Side-chain changes in a minibinder against NADH-quinone oxidoreductase

The surface covered by the binder, on NADH-quinone oxidoreductase from Chloroflexota, ran from a group of β-strands, across a helix bearing an exposed glutamate, to C-terminal loops rich in aromatic and aliphatic residues. The binder was a 65-residue chain with two helices, the first of which spanned all three regions.

The target sequence, possibly a single domain of the protein, was: MPVQALTGAELAERLNQGVPASVERWEGGVVWVEPSKVEDVARFLRDDSSLDFQFLNAISAIDFIEYFDVVYHLTSFRLQHTAVIKTRLHGRESLSVPSVYHVWQGADFQEREVWDLMGVEFQGHPNMKRIMLWEGFEGHPLRKDFL

The starting design was: DEKKKKKRKLKKKLIKKYKLKIIILYLFNYLFQQYAGKSKKIIILIFSLYIELMFYVETNFKIEE

Predicted starting complex, target first:
């Protein structure tokens, strides 16, 4: 039987069952999750035997001016499927979301990069310091209002 | 004036780096979808290629004060 891609609707259903009230919405292949639930969602995605997302491809952020989306790209090599999870942070100040450092070690430098360049803080990350820019640099240069 | 010019150059370099990372992600997803369920050997090669390309981007777009 060929490997089937997970739809956003299917993934949302599994997430709401495994982490109650975690899904805000889905569209196509993408699911948006409640920011406070991100670590629990990450752990469920990694640990559930039917999802088995052992690899974090990337963390990024998108500046939509009035809010930011933090984007997680995930792969399961064992089940040969991928997923895109997003969480939406409103405003432009004091943006934070729980770290997924303890779920995927690959989040270490990627969370630092997102904080460095976009200004989203990851709560509980063990070393939230700039990684791309030098110590003492002011601001977050990939923000739309930088300059 | 000089300060602003330096910041614009920095932002351009960072945008270029992020565009390359996005292209690499799309390439990975495309190849993964083409070969998922068909060959473990090819899936391993796709993963290795992804890792090598990301490493290239991380090491060739350094930012200095």
């Amino acid at each position: 039987m060929p490997v089937q891609a997970l739809t956003g609707a299917e993934l949302a259903e599994r997430l709401n069952q495994g982490v109650p009230a975690s899904v805000e919405r889905w569209e196509g292949g993408v699911v948006w999750v409640e920011p406070s639930k991100v670590e629990d969602v990450a752990r469920f995605l990694r640990d559930d035997s039917s999802l088995d997302f052992q690899f974090l491809n990337a963390i990024s952020a998108i500046d939509f001016i009035e809010y930011f989306d933090v984007v997680y790209h995930l792969t399961s090599f064992r089940l040969q499927h991928t997923a895109v999870i997003k969480t939406r942070l409103h405003g432009r100040e004091s943006l934070s979301v729980p770290s997924v450092y303890h779920v995927w070690q690959g989040a270490d430098f990627q969370e630092r990069e997102v904080w460095d360049l976009m200004g989203v803080e990851f709560q509980g990350h063990p070393n939230m310091k700039r990684i791309m820019l030098w110590e003492g640099f002011e601001g977050h240069p990939l923000r739309k209002d930088f300059l | 004036d000089e300060k602003k010019k330096k910041k614009r150059k920095l932002k351009k370099k960072l945008i270029k780096k992020y565009k390359l990372k996005i292209i690499i992600l799309y390439l990975f997803n495309y190849l993964f979808q083409q070969y998922a369920g068909k060959s473990k050997k090819i899936i391993i090669l796709i993963f290795s290629l992804y890792i090598e390309l990301m490493f290239y981007v991380e090491t060739n777009f350094k930012i200095e004060e």

All structures and binding outcomes were computed rather than measured, and are best read as plausible estimates. Each mutant of the binder was built from, and compared with, the current lead, which was initially the starting design.

(1) L25I and F47L altered a first-helix leucine that rested on target H73 and a second-helix phenylalanine that lay against target F55 and F77. In this mutant, the predicted association with the target was weaker than in the current lead. Both residues kept their partners, and I25 also reached target A58, so the contacts neither explained the loss nor assigned it to one mutation.

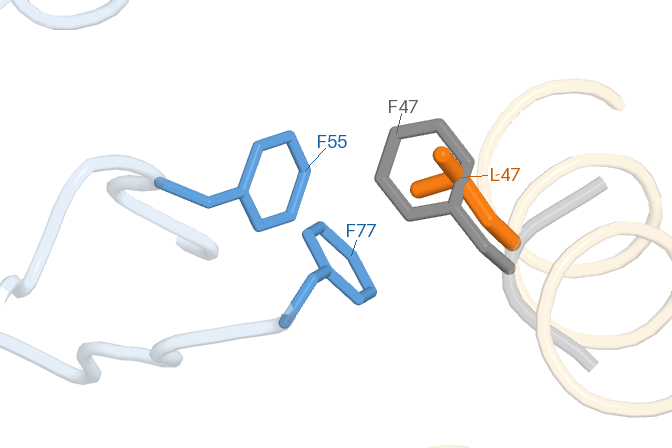
F47L beside target F55 and F77, with the old side chain gray, the new one orange and target residues blue. The close-ups each come from a single predicted structure, whose polar contacts are dashed; a bond that most other predictions lack is treated as absent in the text.

(2) F47K placed a lysine where the phenylalanine met target F55 and F77. It could be regarded as neutral for predicted binding, and was not retained. K47 lay against both rings, suggesting that the methylene groups of lysine could supply the nonpolar contact.

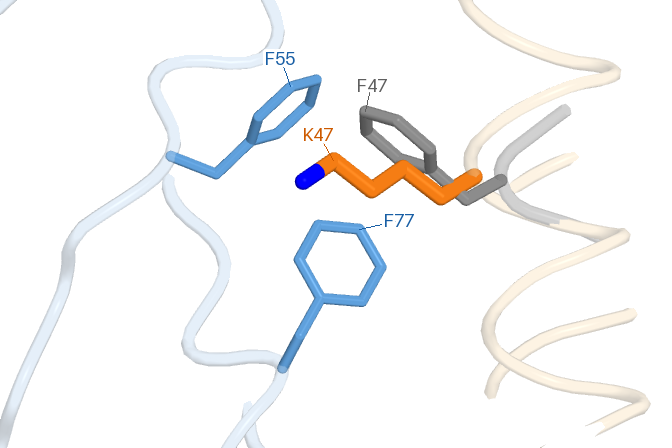
F47K with target F55 and F77.

(3) L25A shortened the leucine that touched H73 on the target's strands. All told, the mutant was predicted to bind about as well as the current lead, which stood. A25 still met H73, while binder K11 and K21 gained hydrogen bonds to the target backbone at F146 and I59, respectively, and binder I15 settled against target L142. Either bulk at position 25 was dispensable or these gains offset its loss.

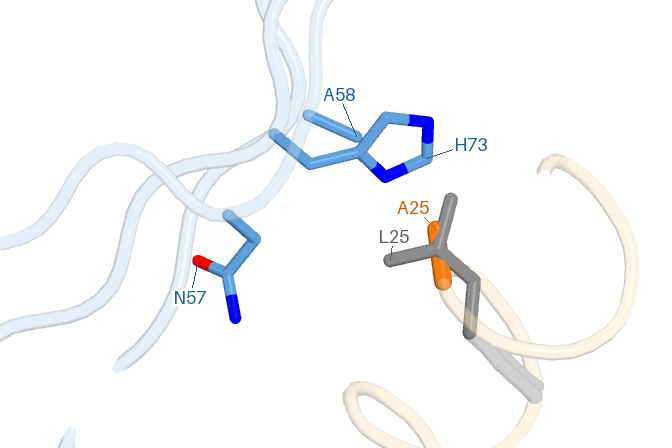
L25A with target N57, A58 and H73.

(4) K7W and A36T replaced a first-helix lysine lying on target F146 and L147 and a loop alanine touching target V3. The expected effect on affinity was severely detrimental. The binder could no longer be placed reliably on the target. Either the bulky indole or the branched threonine may have fitted poorly, but the two were not tested apart.

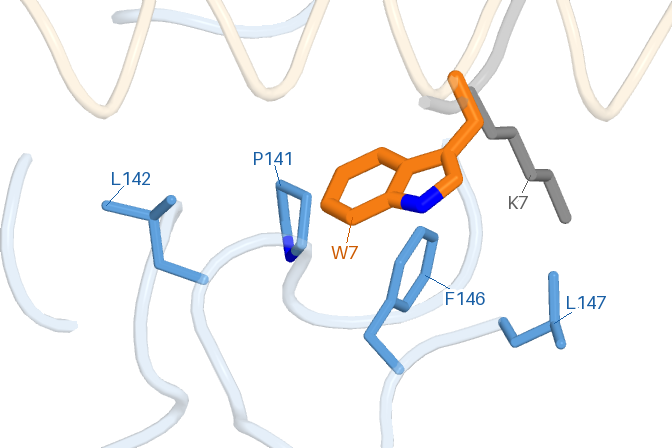
K7W with target P141, L142, F146 and L147.

(5) F47H exchanged the phenyl ring against target F55 and F77 for an imidazole. Predicted binding fell sharply, and no dependable bound arrangement emerged. Since lysine had been tolerated, polarity alone was an unlikely cause. Histidine may have held its polar atoms against the target's rings, whereas a flexible lysine could turn its charge away.

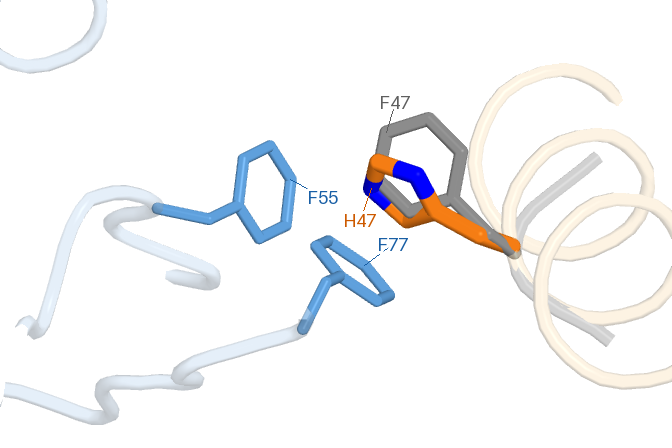
F47H, overlaid on the earlier design's pose, with target F55 and F77.

(6) K7D reversed the charge beside target F146 and L147, and I15L altered a first-helix residue that only grazed target L142. The computed verdict on binding was neutral, and neither mutation was kept. D7 retained both partners, L15 met L142 more fully, and binder K11 gained a hydrogen bond to the backbone of target F146. A positive charge at position 7 appeared inessential, although compensation by L15 remained possible.

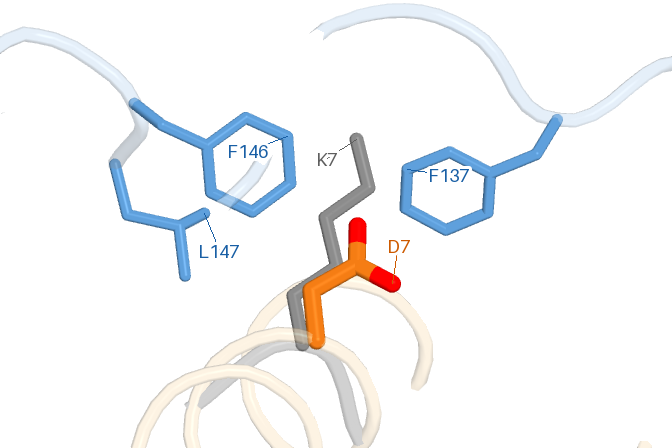
K7D with target F137, F146 and L147.

(7) L14H replaced a first-helix leucine nestled among target L117, P141 and L142. In this mutant, modelled binding was far weaker than in the current lead, and the binder's position became uncertain. This hydrophobic patch probably offered little to repay the cost of stripping water from a polar imidazole.

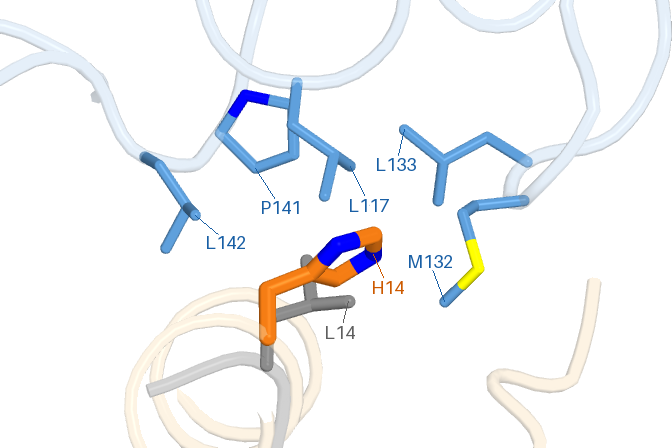
L14H, overlaid on the earlier design's pose, with target L117, M132, L133, P141 and L142.

(8) E65N removed the side-chain charge of the binder's terminal residue, which leaned on target W134. It amounted to a neutral mutation for predicted binding and was set aside. N65 still touched W134, and binder K11 again bonded to the backbone of target F146. The terminal contact apparently did not require an acidic side chain.

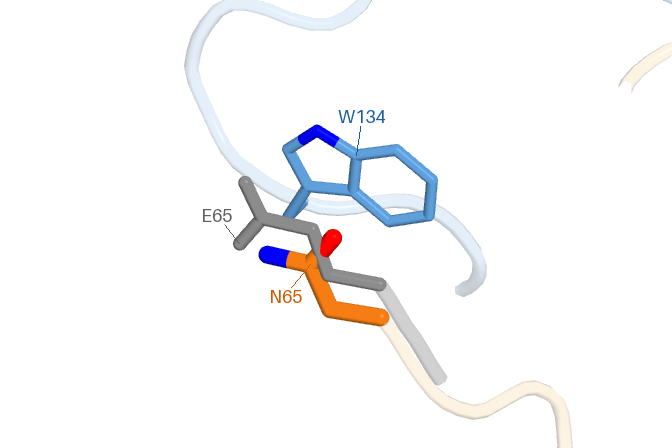
E65N with target W134.

(9) G37N and I63R changed two loop residues: a glycine whose backbone hydrogen-bonded to target Q80, and an isoleucine that brushed target M132, L133 and W134. On balance, the mutant was predicted to bind more weakly. N37 bonded instead to the backbone of target M1, and R63 found no lasting partner. Losing the Q80 bond, the flexibility of glycine or the isoleucine's light contacts may have outweighed new contacts made by binder K11, I15 and F28.

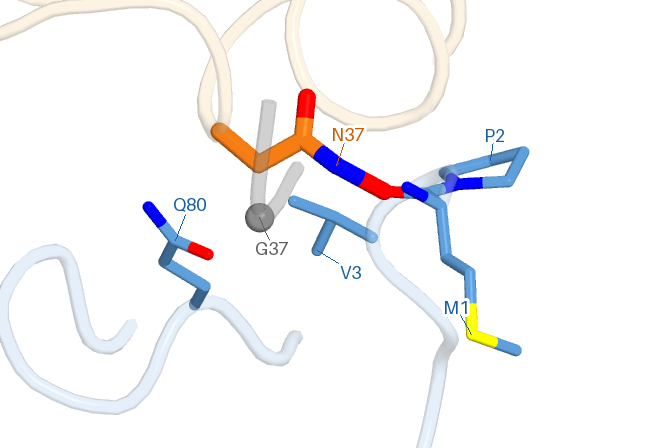
G37N with target M1, P2, V3 and Q80.

(10) K4P and F32R, both in the first helix, replaced a lysine that scarcely reached target L147 and a phenylalanine seated on target T75, Q80, H81 and T82. The computed effect on affinity was strongly detrimental, leaving no trustworthy model of the complex. Proline could have disturbed the helix, and arginine could have spoiled the seat of the ring, but this pair could not distinguish the two.

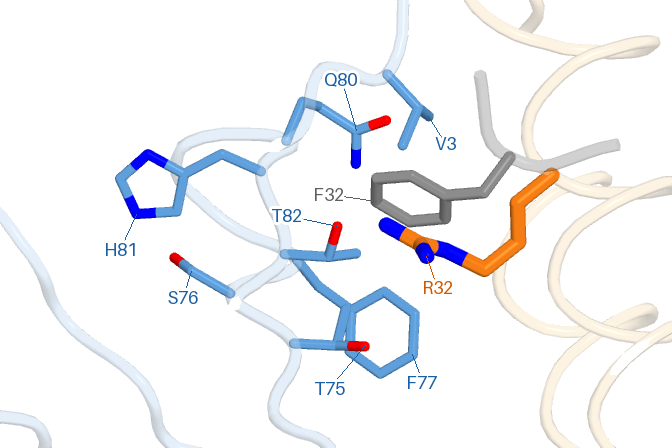
F32R with target V3, T75, S76, F77, Q80, H81 and T82.

(11) K7R kept the positive charge beside target F146 and L147 while enlarging the group that carried it. Predicted binding rose, and this mutant became the current lead. R7 had the same partners as the lysine, so the contacts alone did not explain the gain. Its flat guanidinium group may have lain more favorably against this loop.

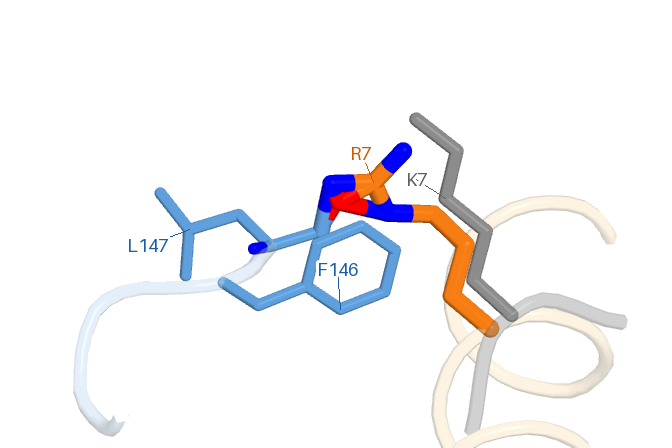
K7R with target F146 and L147.

(12) K11R altered a first-helix lysine that bonded to the backbone of target R143 and touched target F146, while E64P altered a tail residue at the edge of target W134. The predicted verdict was neutral, and the current lead stood. R11 bonded to the target backbone at P141, L142 and R143 and lay on F146 and L147; binder R8 and N29 also gained contacts. A richer network thus did not ensure an advantage, although the proline may have masked one.

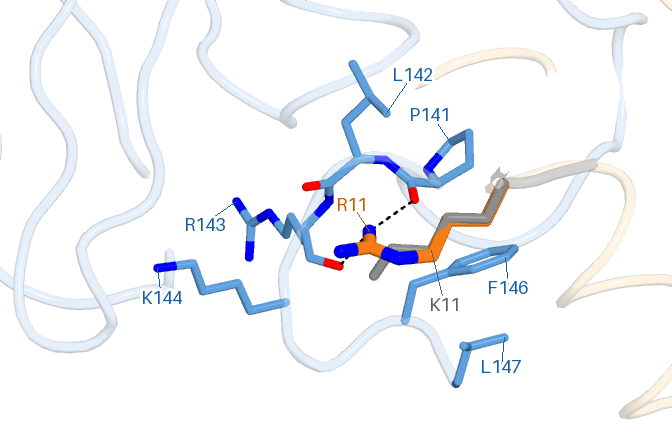
K11R with target P141, L142, R143, K144, F146 and L147.

(13) I43L moved the branch point of a second-helix side chain that rested on target F77. In this mutant, the modelled association was stronger than in the current lead, which it replaced. L43 lay against target Q80 instead, and binder N29 gained a hydrogen bond to target T82. Leucine's shape and greater helical preference may have helped the binder settle on the strands.

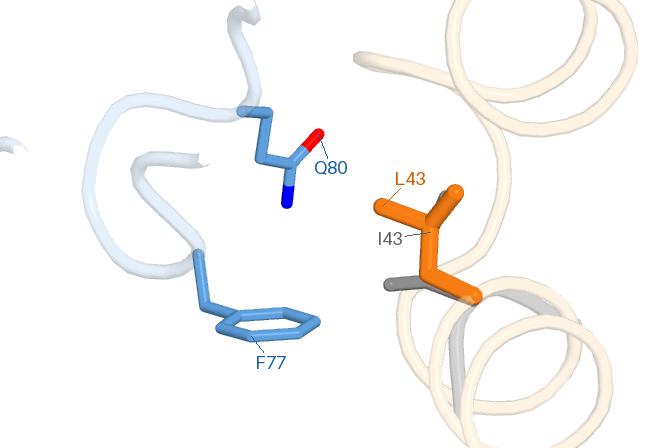
I43L with target F77 and Q80.

(14) I22F enlarged a first-helix residue in marginal contact with target S60. It was best viewed as neutral for expected binding, and was not kept. F22 made no persistent contact, suggesting that the position was peripheral. Elsewhere, binder K11 and Y18 gained contacts, while binder L25 lost target N57 and binder N29 lost its bond to target T82.

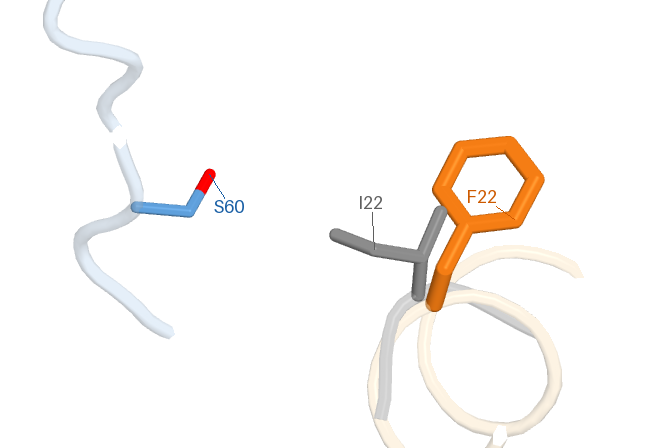
I22F with target S60.

(15) F32R, now alone, replaced the ring that contacted target T75, F77, Q80, H81 and T82. Overall, the mutant was predicted to bind far more weakly, with no well-defined placement on the target. This mutation was therefore damaging without K4P, probably because a flexible, charged side chain could not replace a phenyl ring pressed against the strands.

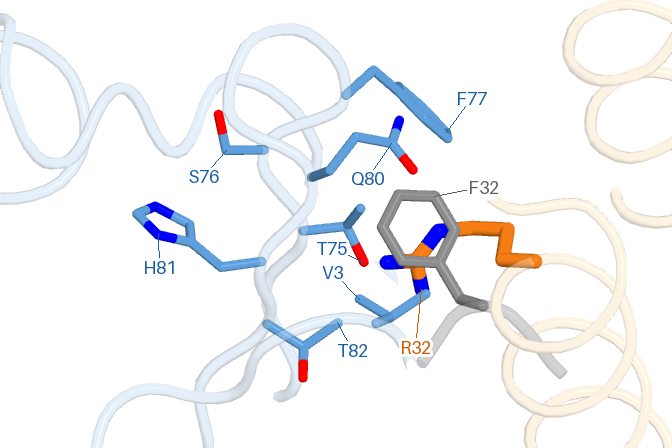
F32R with target V3, T75, S76, F77, Q80, H81 and T82.

(16) K17Y and Y18M changed first-helix neighbors: the lysine touched target M132, while the tyrosine touched target S60 and L142 and bonded to the backbone of target A61. The predicted effect on affinity was beneficial, and both entered the current lead. Y17 lay against target M132 and E113 and hydrogen-bonded to the latter, whereas M18 kept only L142. Binder I51 reached target F55, and binder N29 lost its bond to target T82. Tyrosine plausibly suited adjacent nonpolar and acidic partners, but neither mutation could be credited alone.

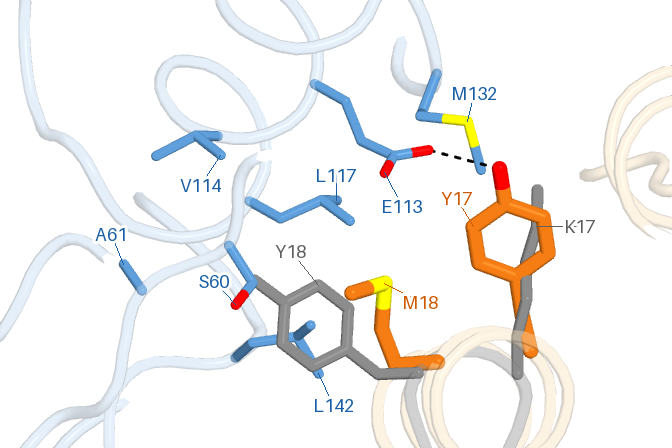
K17Y and Y18M with target S60, A61, E113, V114, L117, M132 and L142.

(17) K21N and E65Y replaced the first-helix lysine that formed a salt bridge with target E113 and the terminal glutamate on target W134. Predicted binding went down. N21 hardly reached E113, whereas Y65 stayed on W134. The lost salt bridge was the likelier cause, although it was not isolated, and binder A36 also parted from target Q80.

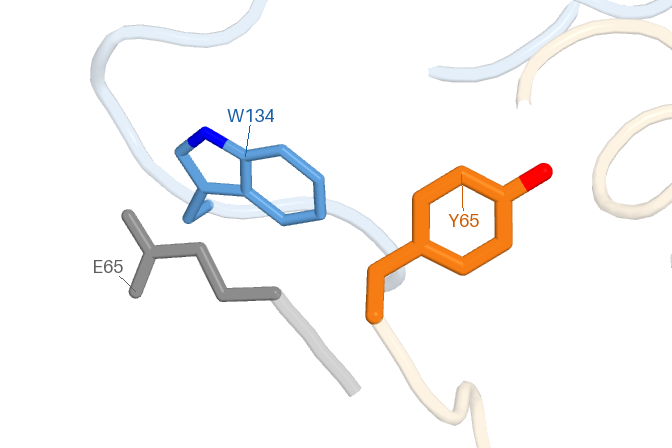
E65Y with target W134.

(18) L10M and Q33R, both in the first helix, changed a leucine on target L133 and F137 and a glutamine with no regular partner. For this pair, the modelled verdict was neutral, and neither was retained. M10 touched target W134 and F137, R33 skimmed target T82, and binder K11 lost target F146. The target loop seemed to accept another nonpolar shape at position 10.

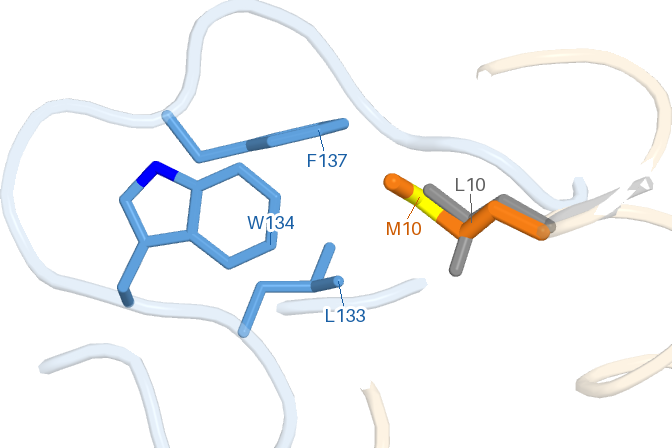
L10M with target L133, W134 and F137.

(19) L10I and F47K replaced the leucine on target L133 and F137 and the phenylalanine that by then touched only target F55. Taken together, they were predicted to strengthen binding, and both were kept. I10 met target W134 and F137, and K47 spanned target F55 and F77. Binder L14, F28 and E58 gained contacts with target L133, F77 and F109, respectively. The earlier neutrality of F47K pointed toward L10I, but that test had used a different background, so the attribution remained uncertain.

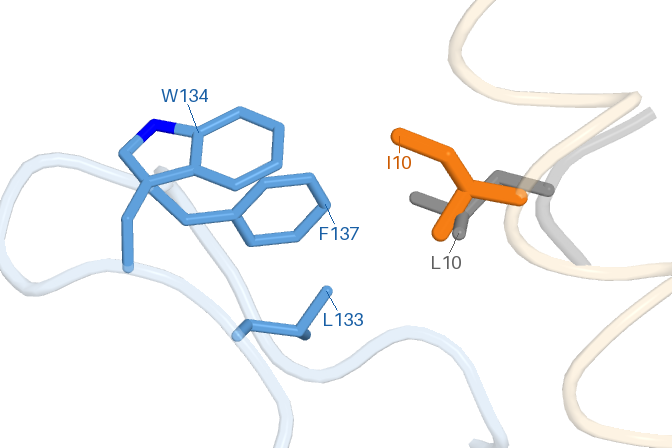
L10I with target L133, W134 and F137.

The best design overall carried K7R, L10I, K17Y, Y18M, I43L and F47K. It had a confidently modelled interface and was predicted to bind far better than the starting design.

Its sequence was: DEKKKKRRKIKKKLIKYMKLKIIILYLFNYLFQQYAGKSKKILILIKSLYIELMFYVETNFKIEE

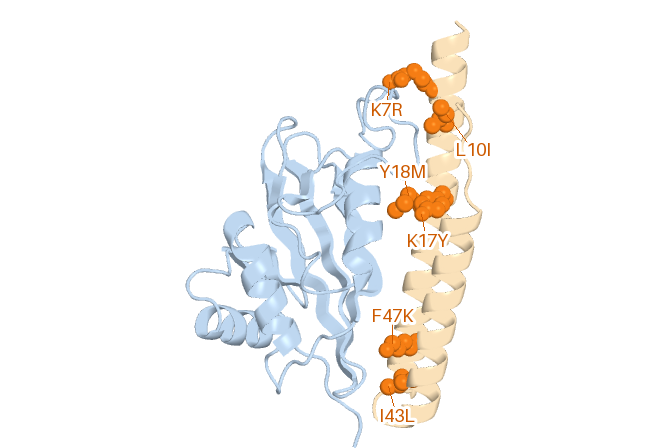
The whole final complex, with the target pale blue, the binder pale orange and side chains that differ from the start as orange spheres.

The predictions favored a binder with two nonpolar anchors on its first helix: a leucine at position 14, among target L117, L133, P141 and L142, and a phenylalanine at position 32, on the strands around target T75 and T82. Between them, target E113 was best met by a lysine at 21 and a hydrogen-bonding tyrosine at 17, accompanied by methionine at 18, although this evidence came from paired mutations. Along the target's C-terminal loops, the favored design offered arginine at 7, an aliphatic residue at 10 and a hydrogen-bond donor to the target backbone at 11. Near the strands, it kept glycine at 37, used leucine at 43, and presented a hydrocarbon surface to target F55 and F77 at 47, where either phenylalanine or lysine served.

The predictions most clearly disfavored histidine at binder positions 14 and 47 and arginine at 32. They also argued against the pairs K7W with A36T, L25I with F47L, G37N with I63R, and K21N with E65Y. Binder positions 22, 25 and 65 each tolerated a single mutation without benefit, and added contacts alone were an unreliable guide to predicted affinity.